Client: The target is an RHS repeat domain-containing protein from Gammaproteobacteria.

Target sequence: MQAVYLPGGGIRRFEYNAHGKVTAEWDELGRETRYEYHPGLHLVSRRINPDGSELNYRYDNAKLFLSEIENEHGEQHRIHYFPNGLVARETGFDGRTTAYRYDLNGQLSEKVEFGKQETEL

Starting minibinder: MSAQERRNEEFLRELRRVIRENPAFQAMEQILEAVPELLRAGRIAGLMPLLQQIEIIARVPGEDSAEQRAAAQRLMERAQELAREQRRRAQ

The two are predicted to dock like this:
Amino acid sequence: MQAVYLPGGGIRRFEYNAHGKVTAEWDELGRETRYEYHPGLHLVSRRINPDGSELNYRYDNAKLFLSEIENEHGEQHRIHYFPNGLVARETGFDGRTTAYRYDLNGQLSEKVEFGKQETEL
Amino acid sequence: MSAQERRNEEFLRELRRVIRENPAFQAMEQILEAVPELLRAGRIAGLMPLLQQIEIIARVPGEDSAEQRAAAQRLMERAQELAREQRRRAQ
């Protein structure tokens, strides 16, 4: 376990695996966050927050781009990319989707948000 | 060191800090090796996929994301400024 001393006297603590990746961290109040990793890729696969909530991370196998985050309720945040690697659309836990378009310099030119099906007048 | 080189190094320092502070960004750490050359060559648009992923993750509920969201927004604004500056020099 390693500690970092903050201005104001707070202490943050960390644990690491054999590959140097953080497996646990504690804030100044001792609240613990844990991390798990894909065995062969050393990419984070799971975060466990102090309140017991969880995020699970999935990656596009071909490009190792983050493609999905899933919470403990089975809700998913999905990310889709254009071939050039720019984000084409994302759909959040609430089912709302945002679509993106870009100019020739790769700068965002348009952002369109869609409501989930429960959106009313 | 030129003003441009200092701004590039400050951008890289902040980007590395943001990526290293959240294990969810570890897939991006390999891209960090290419960033100095992208900045030197003025190809800032090539960083947008990386910056977008950081900003998206910082907005996911269950991340400790308010500080990271602000940092991601600053990085995106900085990258746009660097890109505009590079385009002016090429003209």
């Amino acid at each position: 376990m390693q500690a970092v001393y903050l201005p104001g006297g707070g202490i943050r603590r960390f644990e690491y695996n054999a590959h140097g990746k953080v497996t646990a961290e504690w804030d100044e109040l001792g609240r613990e966050t844990r991390y798990e990793y894909h065995p062969g890729l050393h990419l984070v696969s799971r975060r466990i927050n102090p309140d017991g909530s969880e995020l699970n991370y999935r990656y596009d196998n071909a490009k190792l781009f983050l493609s999905e985050i899933e919470n403990e309720h089975g809700e998913q945040h999905r990310i889709h990319y254009f071939p050039n690697g720019l984000v084409a659309r994302e759909t959040g836990f609430d089912g709302r989707t945002t679509a993106y378009r870009y100019d020739l310099n790769g700068q965002l030119s348009e952002k369109v948000e869609f409501g989930k099906q429960e959106t009313e007048l | 060191m030129s003003a441009q080189e200092r701004r590039n190094e400050e951008f890289l320092r902040e980007l590395r800090r943001v990526i290293r502070e959240n294990p969810a960004f570890q897939a991006m750490e390999q891209i960090l090796e290419a960033v100095p050359e992208l900045l030197r060559a003025g190809r800032i648009a090539g960083l947008m996929p990386l910056l977008q992923q950081i900003e998206i993750i910082a907005r996911v509920p269950g991340e400790d994301s308010a500080e990271q969201r602000a940092a991601a927004q600053r990085l995106m604004e900085r990258a746009q400024e660097l890109a505009r500056e590079q385009r002016r020099r090429a003209q």

Consultant: However plausible, all structures and binding effects here are predicted, not measured.

Client: What does Gln26Ile/Pro49Trp do to the binder? Gln26 rests against the target's Lys21, and Pro49 against its Gly85 and Leu86.

Consultant: Predicted affinity falls sharply, and no reliable binding arrangement emerges. Tryptophan may be too bulky for proline's spot, though either swap could be responsible.

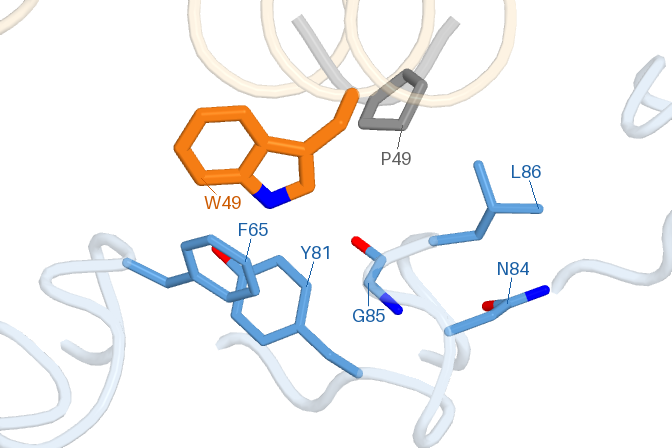
Pro49Trp near target Gly85 and Leu86, with the old side chain gray, the new one orange and target residues blue. Only one of the repeated predictions is pictured each time, with dashes for its possible hydrogen bonds; the text follows the consensus of the predictions, so the two can differ.

Client: And Ile56Met/Arg87Pro? Ile56 contacts target His77, Ile79, Val87 and Glu90; binder Arg87 grazes target Asn105 and Gln107.

Consultant: This candidate is predicted to bind much more weakly, and its placement is uncertain. Proline may disrupt helix 4, and methionine may fit less snugly than isoleucine.

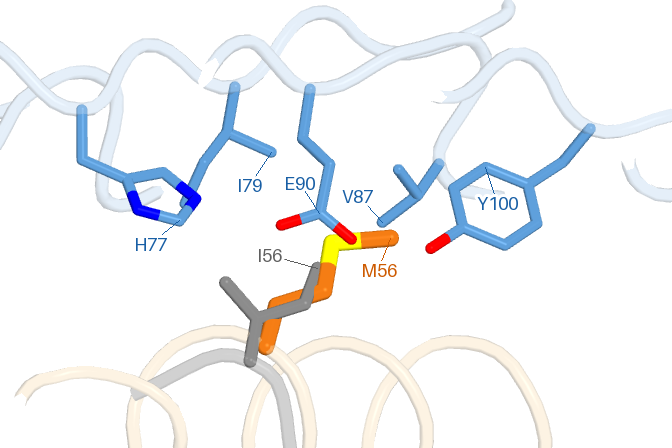
Ile56Met, overlaid on the earlier pose, near target His77, Ile79 and Glu90.

Client: What about Gln52Val/Glu63Met? Gln52 hydrogen-bonds to the target's Val87 backbone and Tyr102. Glu63 forms a salt bridge with target Arg47 and a hydrogen bond with target Tyr57.

Consultant: Predicted affinity is far lower, with no convincing complex. Neither nonpolar side chain can make those bonds, which probably matters.

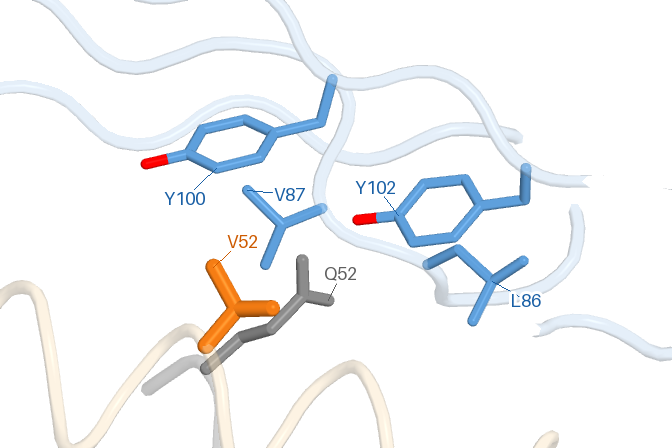
Gln52Val near target Val87 and Tyr102.

Client: How does Ala24Ile/Arg59Ser fare? Loop residue Ala24 touches target Tyr57, and Arg59 in helix 3 pairs with target Glu90.

Consultant: Predicted affinity falls. Isoleucine adds contacts with target Tyr35 and Val44, but serine makes no lasting contact, so the lost salt bridge may outweigh the extra packing. The starting sequence remains the best design so far.

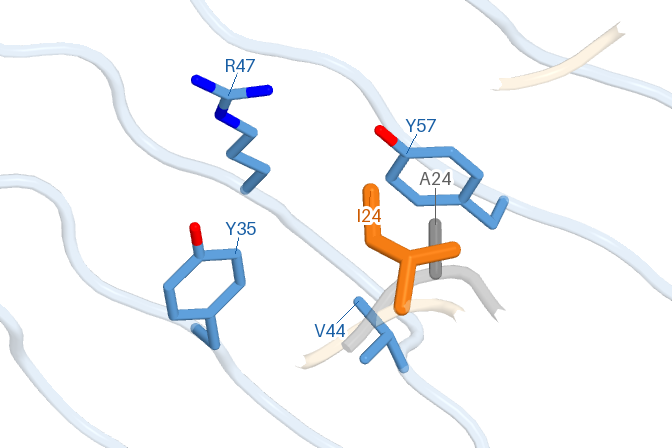
Ala24Ile near target Tyr35, Val44 and Tyr57.

Client: And Gln30Glu/Pro61Arg? Gln30 in helix 2 has no stable target partner; Pro61, ending helix 3, touches target Phe93.

Consultant: Predicted affinity rises, making this the best design so far, and both swaps carry forward. Glu30 still lacks a partner, and Arg61 lies against target Arg47 despite their like charges, so neither explains the gain. New contacts from binder Ala27 to target His42 and binder Gln53 to target Leu66 may contribute.

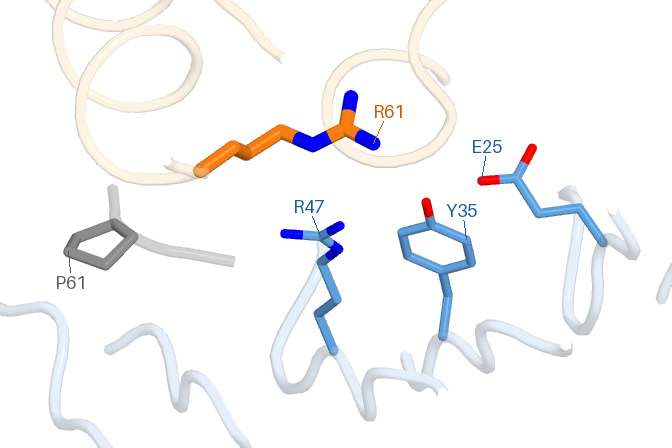
Pro61Arg near target Arg47, with the old binder overlaid on the new pose.

Client: What does Gln52Arg/Gln80Thr do? Gln52 bonds to target Val87 and Tyr102, and Gln80 in helix 4 touches target Gln107.

Consultant: Predicted affinity falls steeply. Arginine meets target Val87 and Tyr100 without glutamine's hydrogen bonds, threonine scarcely reaches target Gln107, and binder Arg84 loses its bond there. Those missing bonds are a likely cause.

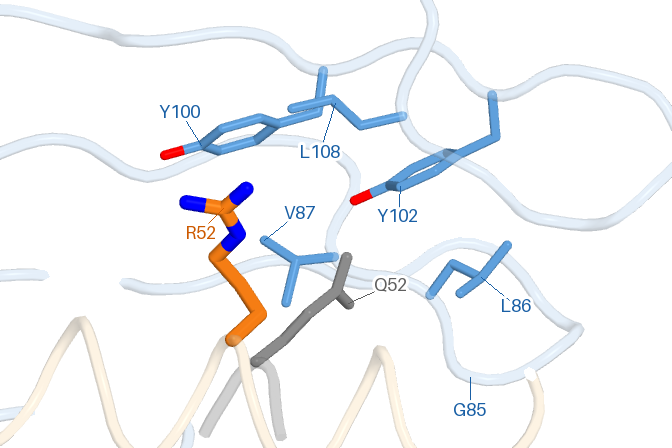
Gln52Arg near target Val87, Tyr100 and Tyr102.

Client: And Arg61Asp/Gln80Asn? Arg61 sits against target Arg47, and Gln80 against target Gln107.

Consultant: Predicted affinity is about unchanged, so neither swap is kept. Aspartate gains a salt bridge to target Arg47 and a hydrogen bond to target Tyr57, while asparagine retains glutamine's contact. The contacts leave unexplained why pairing opposite charges brings no net gain.

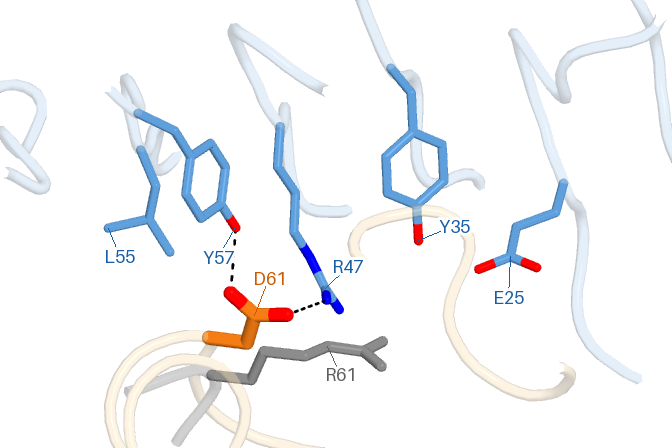
Arg61Asp near target Arg47 and Tyr57.

Client: How does Gln52Leu/Ala83Leu compare? Gln52 links helix 3 to target Val87 and Tyr102, while Ala83 in helix 4 just brushes target Gln107.

Consultant: Predicted affinity is much lower, and the binder has no dependable placement. Leucine is close to glutamine in size but cannot make its hydrogen bonds. That is a plausible cause, though the swap at 83 may share the blame.

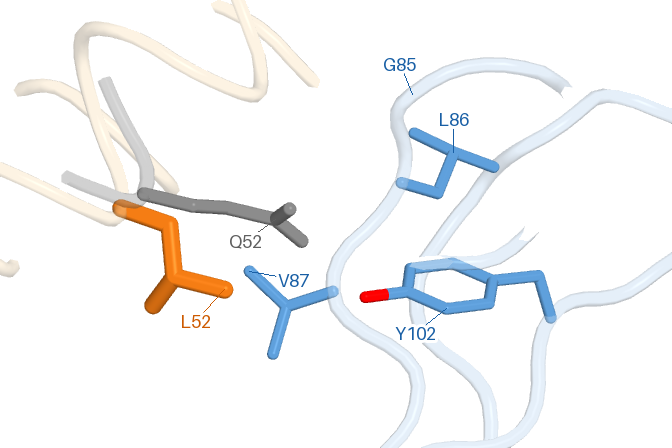
Gln52Leu near target Leu86, Val87 and Tyr102.

Client: What about Ile56Met/Arg61Glu? Ile56 now touches target Ile79 and Glu90, and Arg61 still neighbors target Arg47.

Consultant: It is predicted to bind more weakly. Glutamate bonds to target Arg47 and Tyr57, but methionine keeps only target Ile79, and binder Ala27 leaves target His42 and Leu43. Poorer packing may outweigh the new charge pair.

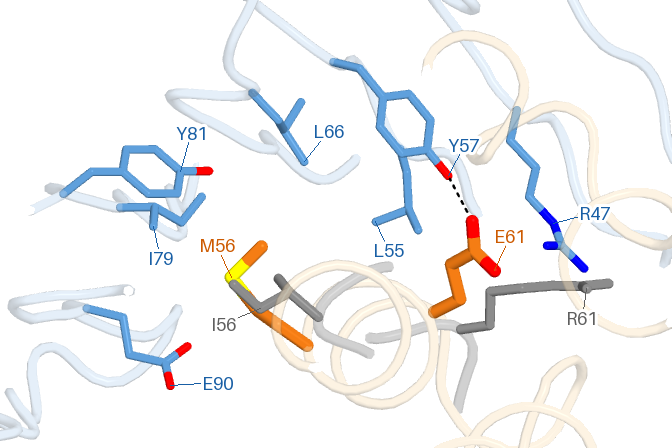
Ile56Met/Arg61Glu near target Arg47, Tyr57, Ile79 and Glu90.

Client: And Gln26Asp/Val60Ala? Gln26 in helix 2 touches and hydrogen-bonds to target Lys21 and Val22. Val60 in helix 3 nestles among target Ile69, His77 and Phe93.

Consultant: Predicted affinity falls a long way. Aspartate keeps only a backbone bond to target Lys21, and alanine reaches only target Ile69. Both shorter side chains give up packing, which a new salt bridge from binder Glu29 to target Lys21 apparently cannot replace.

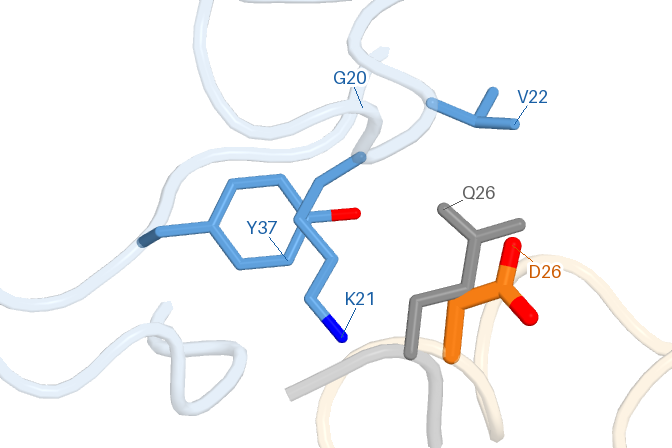
Gln26Asp near target Lys21, Val22 and Tyr37.

Client: What happens with Phe25Asp/Arg69Lys? Neither loop residue Phe25 nor Arg69 in helix 4 has a consistent target contact.

Consultant: This candidate is predicted to bind more tightly and becomes the best design so far, with both swaps kept. Asp25 forms a salt bridge with target Arg47 and a hydrogen bond with target Tyr57, while Lys69 remains unengaged. Binder Gln26 also gains target Glu25 and Tyr35. Aspartate's bonds seem the likelier source of the gain, though the swaps are not separated.

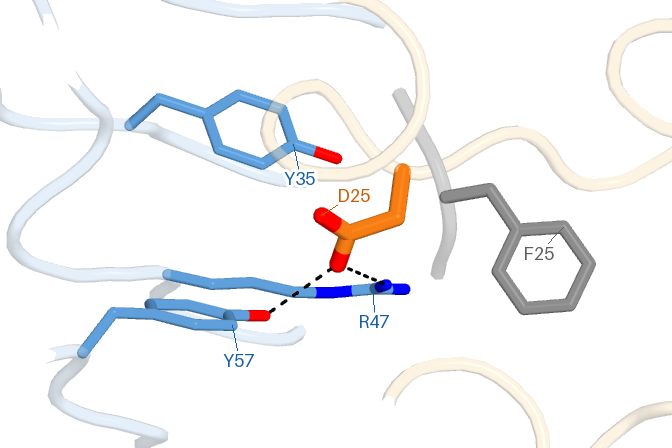
Phe25Asp near target Tyr35, Arg47 and Tyr57, with the old binder overlaid on the new pose.

Client: And Asp25Trp/Gln26Phe? Binder Asp25 bonds to target Arg47 and Tyr57; Gln26 lies against target Val22 and Tyr35 and hydrogen-bonds to target Glu25.

Consultant: Predicted affinity is far lower. The binder shifts, tryptophan finds no lasting partner, and phenylalanine meets target Lys21 and Val22. Trading polar groups for large rings probably costs the bonds that position this region.

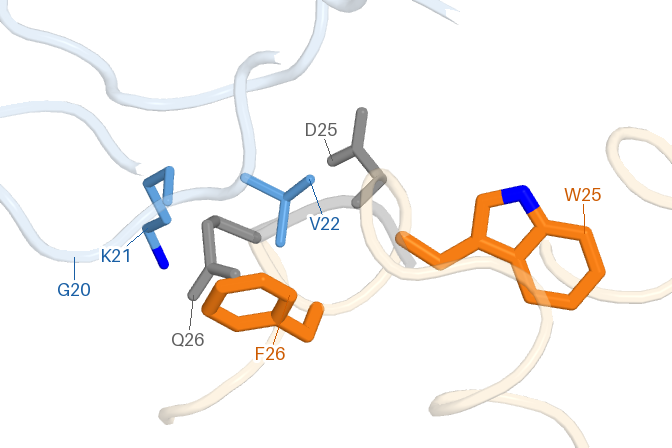
Asp25Trp/Gln26Phe with target Lys21 and Val22, the old binder overlaid on the new pose.

Client: How about Gln26Arg/Ala83Asn? Gln26 engages target Val22, Glu25 and Tyr35, while Ala83 now has no regular partner.

Consultant: Predicted affinity holds about level, and neither swap is kept. Arginine preserves the packing and makes a salt bridge with target Glu25, and asparagine bonds to the backbone of target Asn105. These gains may be offset as binder Glu30 and Arg87 lose their bonds to target Val44 and Asn105.

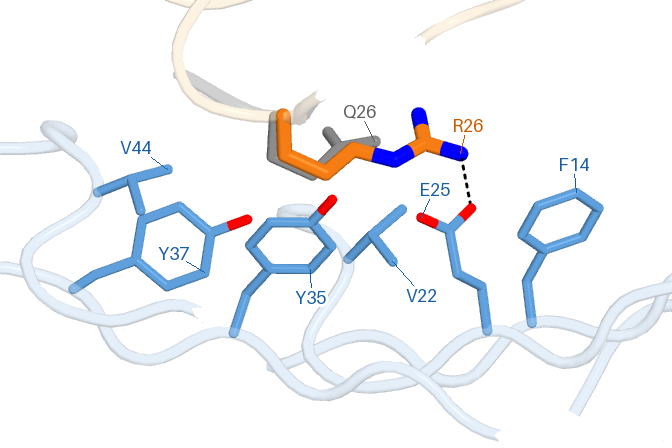
Gln26Arg near target Val22, Glu25 and Tyr35.

Client: And Ala24Ser/Gln26Arg? Ala24 now only skims target Glu25 and Tyr35, both of which bond to Gln26.

Consultant: Predicted affinity is lower. Serine settles against target Val22 and Tyr35, while arginine meets only target Phe14, and binder Asp25 loses its bond to target Tyr57. Since arginine is tolerated in the previous candidate, serine may be rearranging this stretch.

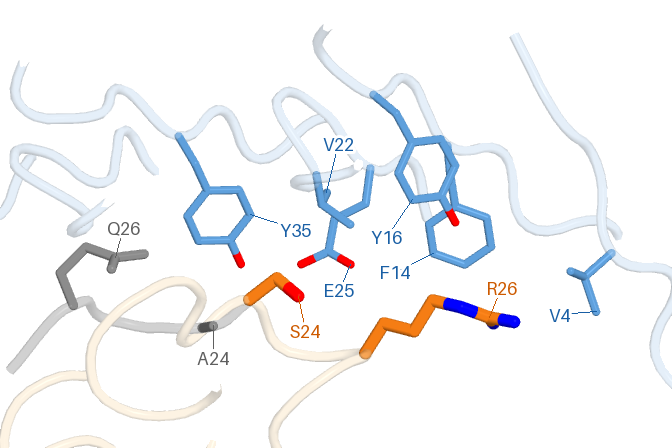
Ala24Ser/Gln26Arg near target Phe14, Val22 and Tyr35, with the old binder overlaid on the new pose.

Client: What does Ala24Ser/Ile31Leu do? Ala24 has only those light contacts, and Ile31 in helix 2 has none that persist.

Consultant: It is predicted to bind far more weakly. Serine again meets target Val22 and Tyr35, and leucine gains no partner. The binder moves, losing bonds from its Asp25 to target Tyr57 and its Gln26 to target Glu25. Small changes here may alter how helix 2 sits.

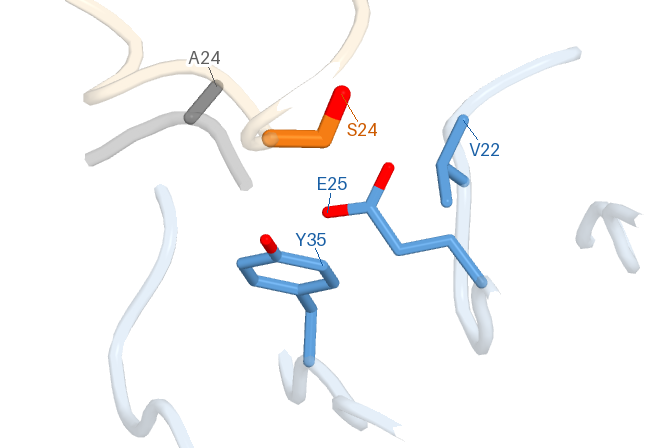
Ala24Ser near target Val22, Glu25 and Tyr35, with the old binder overlaid on the new pose.

Client: And Gln26Ala/Arg61Trp? Gln26 contacts target Val22, Glu25 and Tyr35; Arg61 rests beside target Arg47.

Consultant: Predicted affinity falls sharply. Alanine keeps only target Tyr35. Tryptophan lies against target Arg47, which loses its salbridge to binder Glu63. The lost polar contacts probably outweigh any relief from charge repulsion.

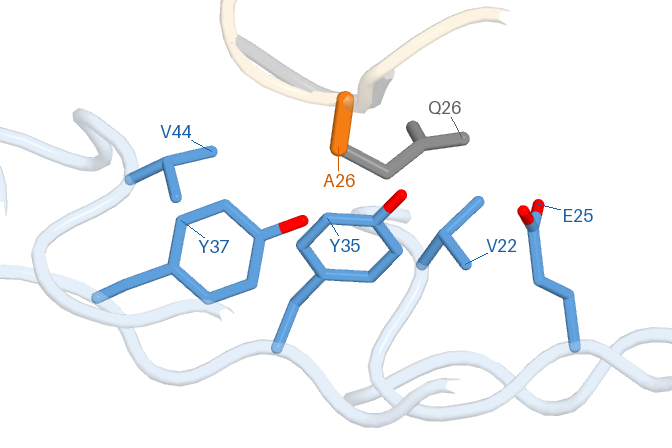
Gln26Ala near target Val22, Glu25 and Tyr35.

Client: How does Ala24Val/Leu50Lys fare? Ala24 grazes target Glu25 and Tyr35, and Leu50 in helix 3 has no stable target contact.

Consultant: This candidate is predicted to bind more weakly. Valine only brushes target Lys21, and lysine finds no partner. Binder Asp25 and Gln26 lose their hydrogen bonds to target Tyr57 and Glu25, perhaps because branched valine disturbs the loop.

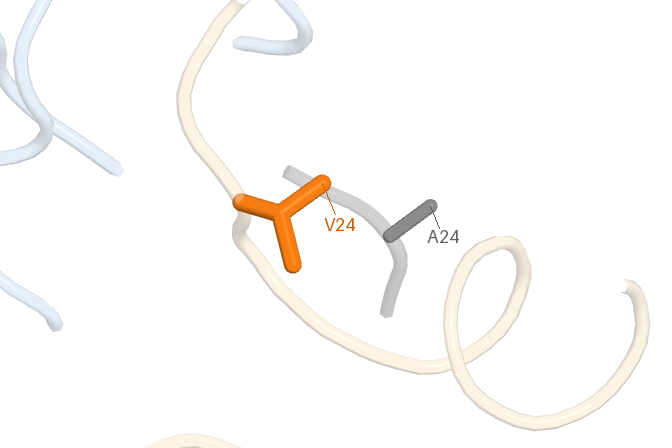
Ala24Val, with the old binder overlaid on the new pose and no target residue near enough to draw.

Client: What about Gln52Phe/Ile57Phe? Gln52 bonds to target Val87 and Tyr102; binder Ile57, also in helix 3, touches target Tyr57 and Leu66.

Consultant: Predicted affinity is much lower. Phe52 spreads over target Ile79, Val87, Glu90 and Tyr100, and Phe57 adds target Ile69. But glutamine's hydrogen bonds vanish, and binder Pro49 and Gln53 lose some packing, suggesting that the rings crowd the helix.

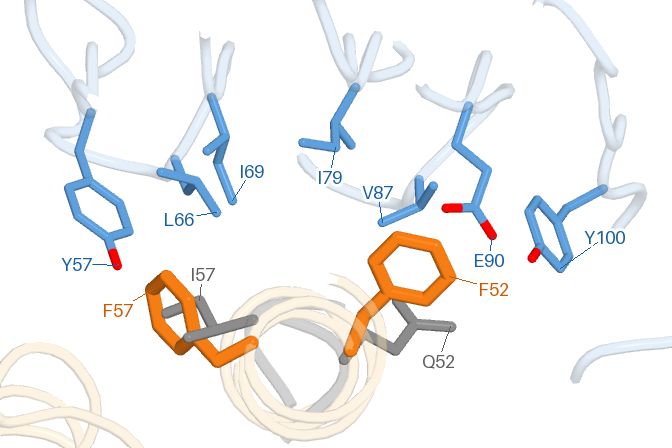
Gln52Phe/Ile57Phe near target Tyr57, Leu66, Val87 and Tyr100.

Client: Which design is best overall?

Consultant: The one carrying Phe25Asp/Gln30Glu/Pro61Arg/Arg69Lys. It is predicted to bind much more tightly than the starting design, with a confidently modelled interface.

Final sequence: MSAQERRNEEFLRELRRVIRENPADQAMEEILEAVPELLRAGRIAGLMPLLQQIEIIARVRGEDSAEQKAAAQRLMERAQELAREQRRRAQ

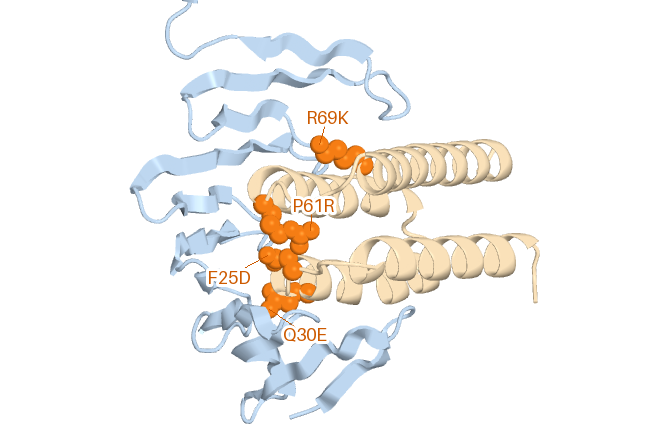
The final complex, with the target pale blue, the binder pale orange and side chains changed from the start as orange spheres.

Client: What does this target want from a binder?

Consultant: The predictions favor compact nonpolar side chains along helix 3: Pro49 against target Phe65 and Leu86, Ile56 against target Ile79, Ile57 against target Leu66, and Val60 against target Ile69 and Phe93. Beside them, they favor Arg59 paired with target Glu90, and Gln52 bonded to target Val87 and Tyr102. Every candidate replacing Gln52 has far lower predicted affinity, though each includes a second swap.

Around helix 2, they favor alanine at 24, an acid at 25 for target Arg47 and Tyr57, and a long polar side chain at 26 that covers target Val22 and Tyr35 while bonding to target Glu25. Binder Glu63 gives target Arg47 another acidic partner, whereas position 61 shows no clear charge preference. On helix 4, polar Gln80, Arg84 and Arg87 hold target Asn105 and Gln107.

The predictions argue against large rings at these contact positions, shorter side chains at 26, 59 or 60, and proline within helix 4, although paired swaps leave the individual costs uncertain.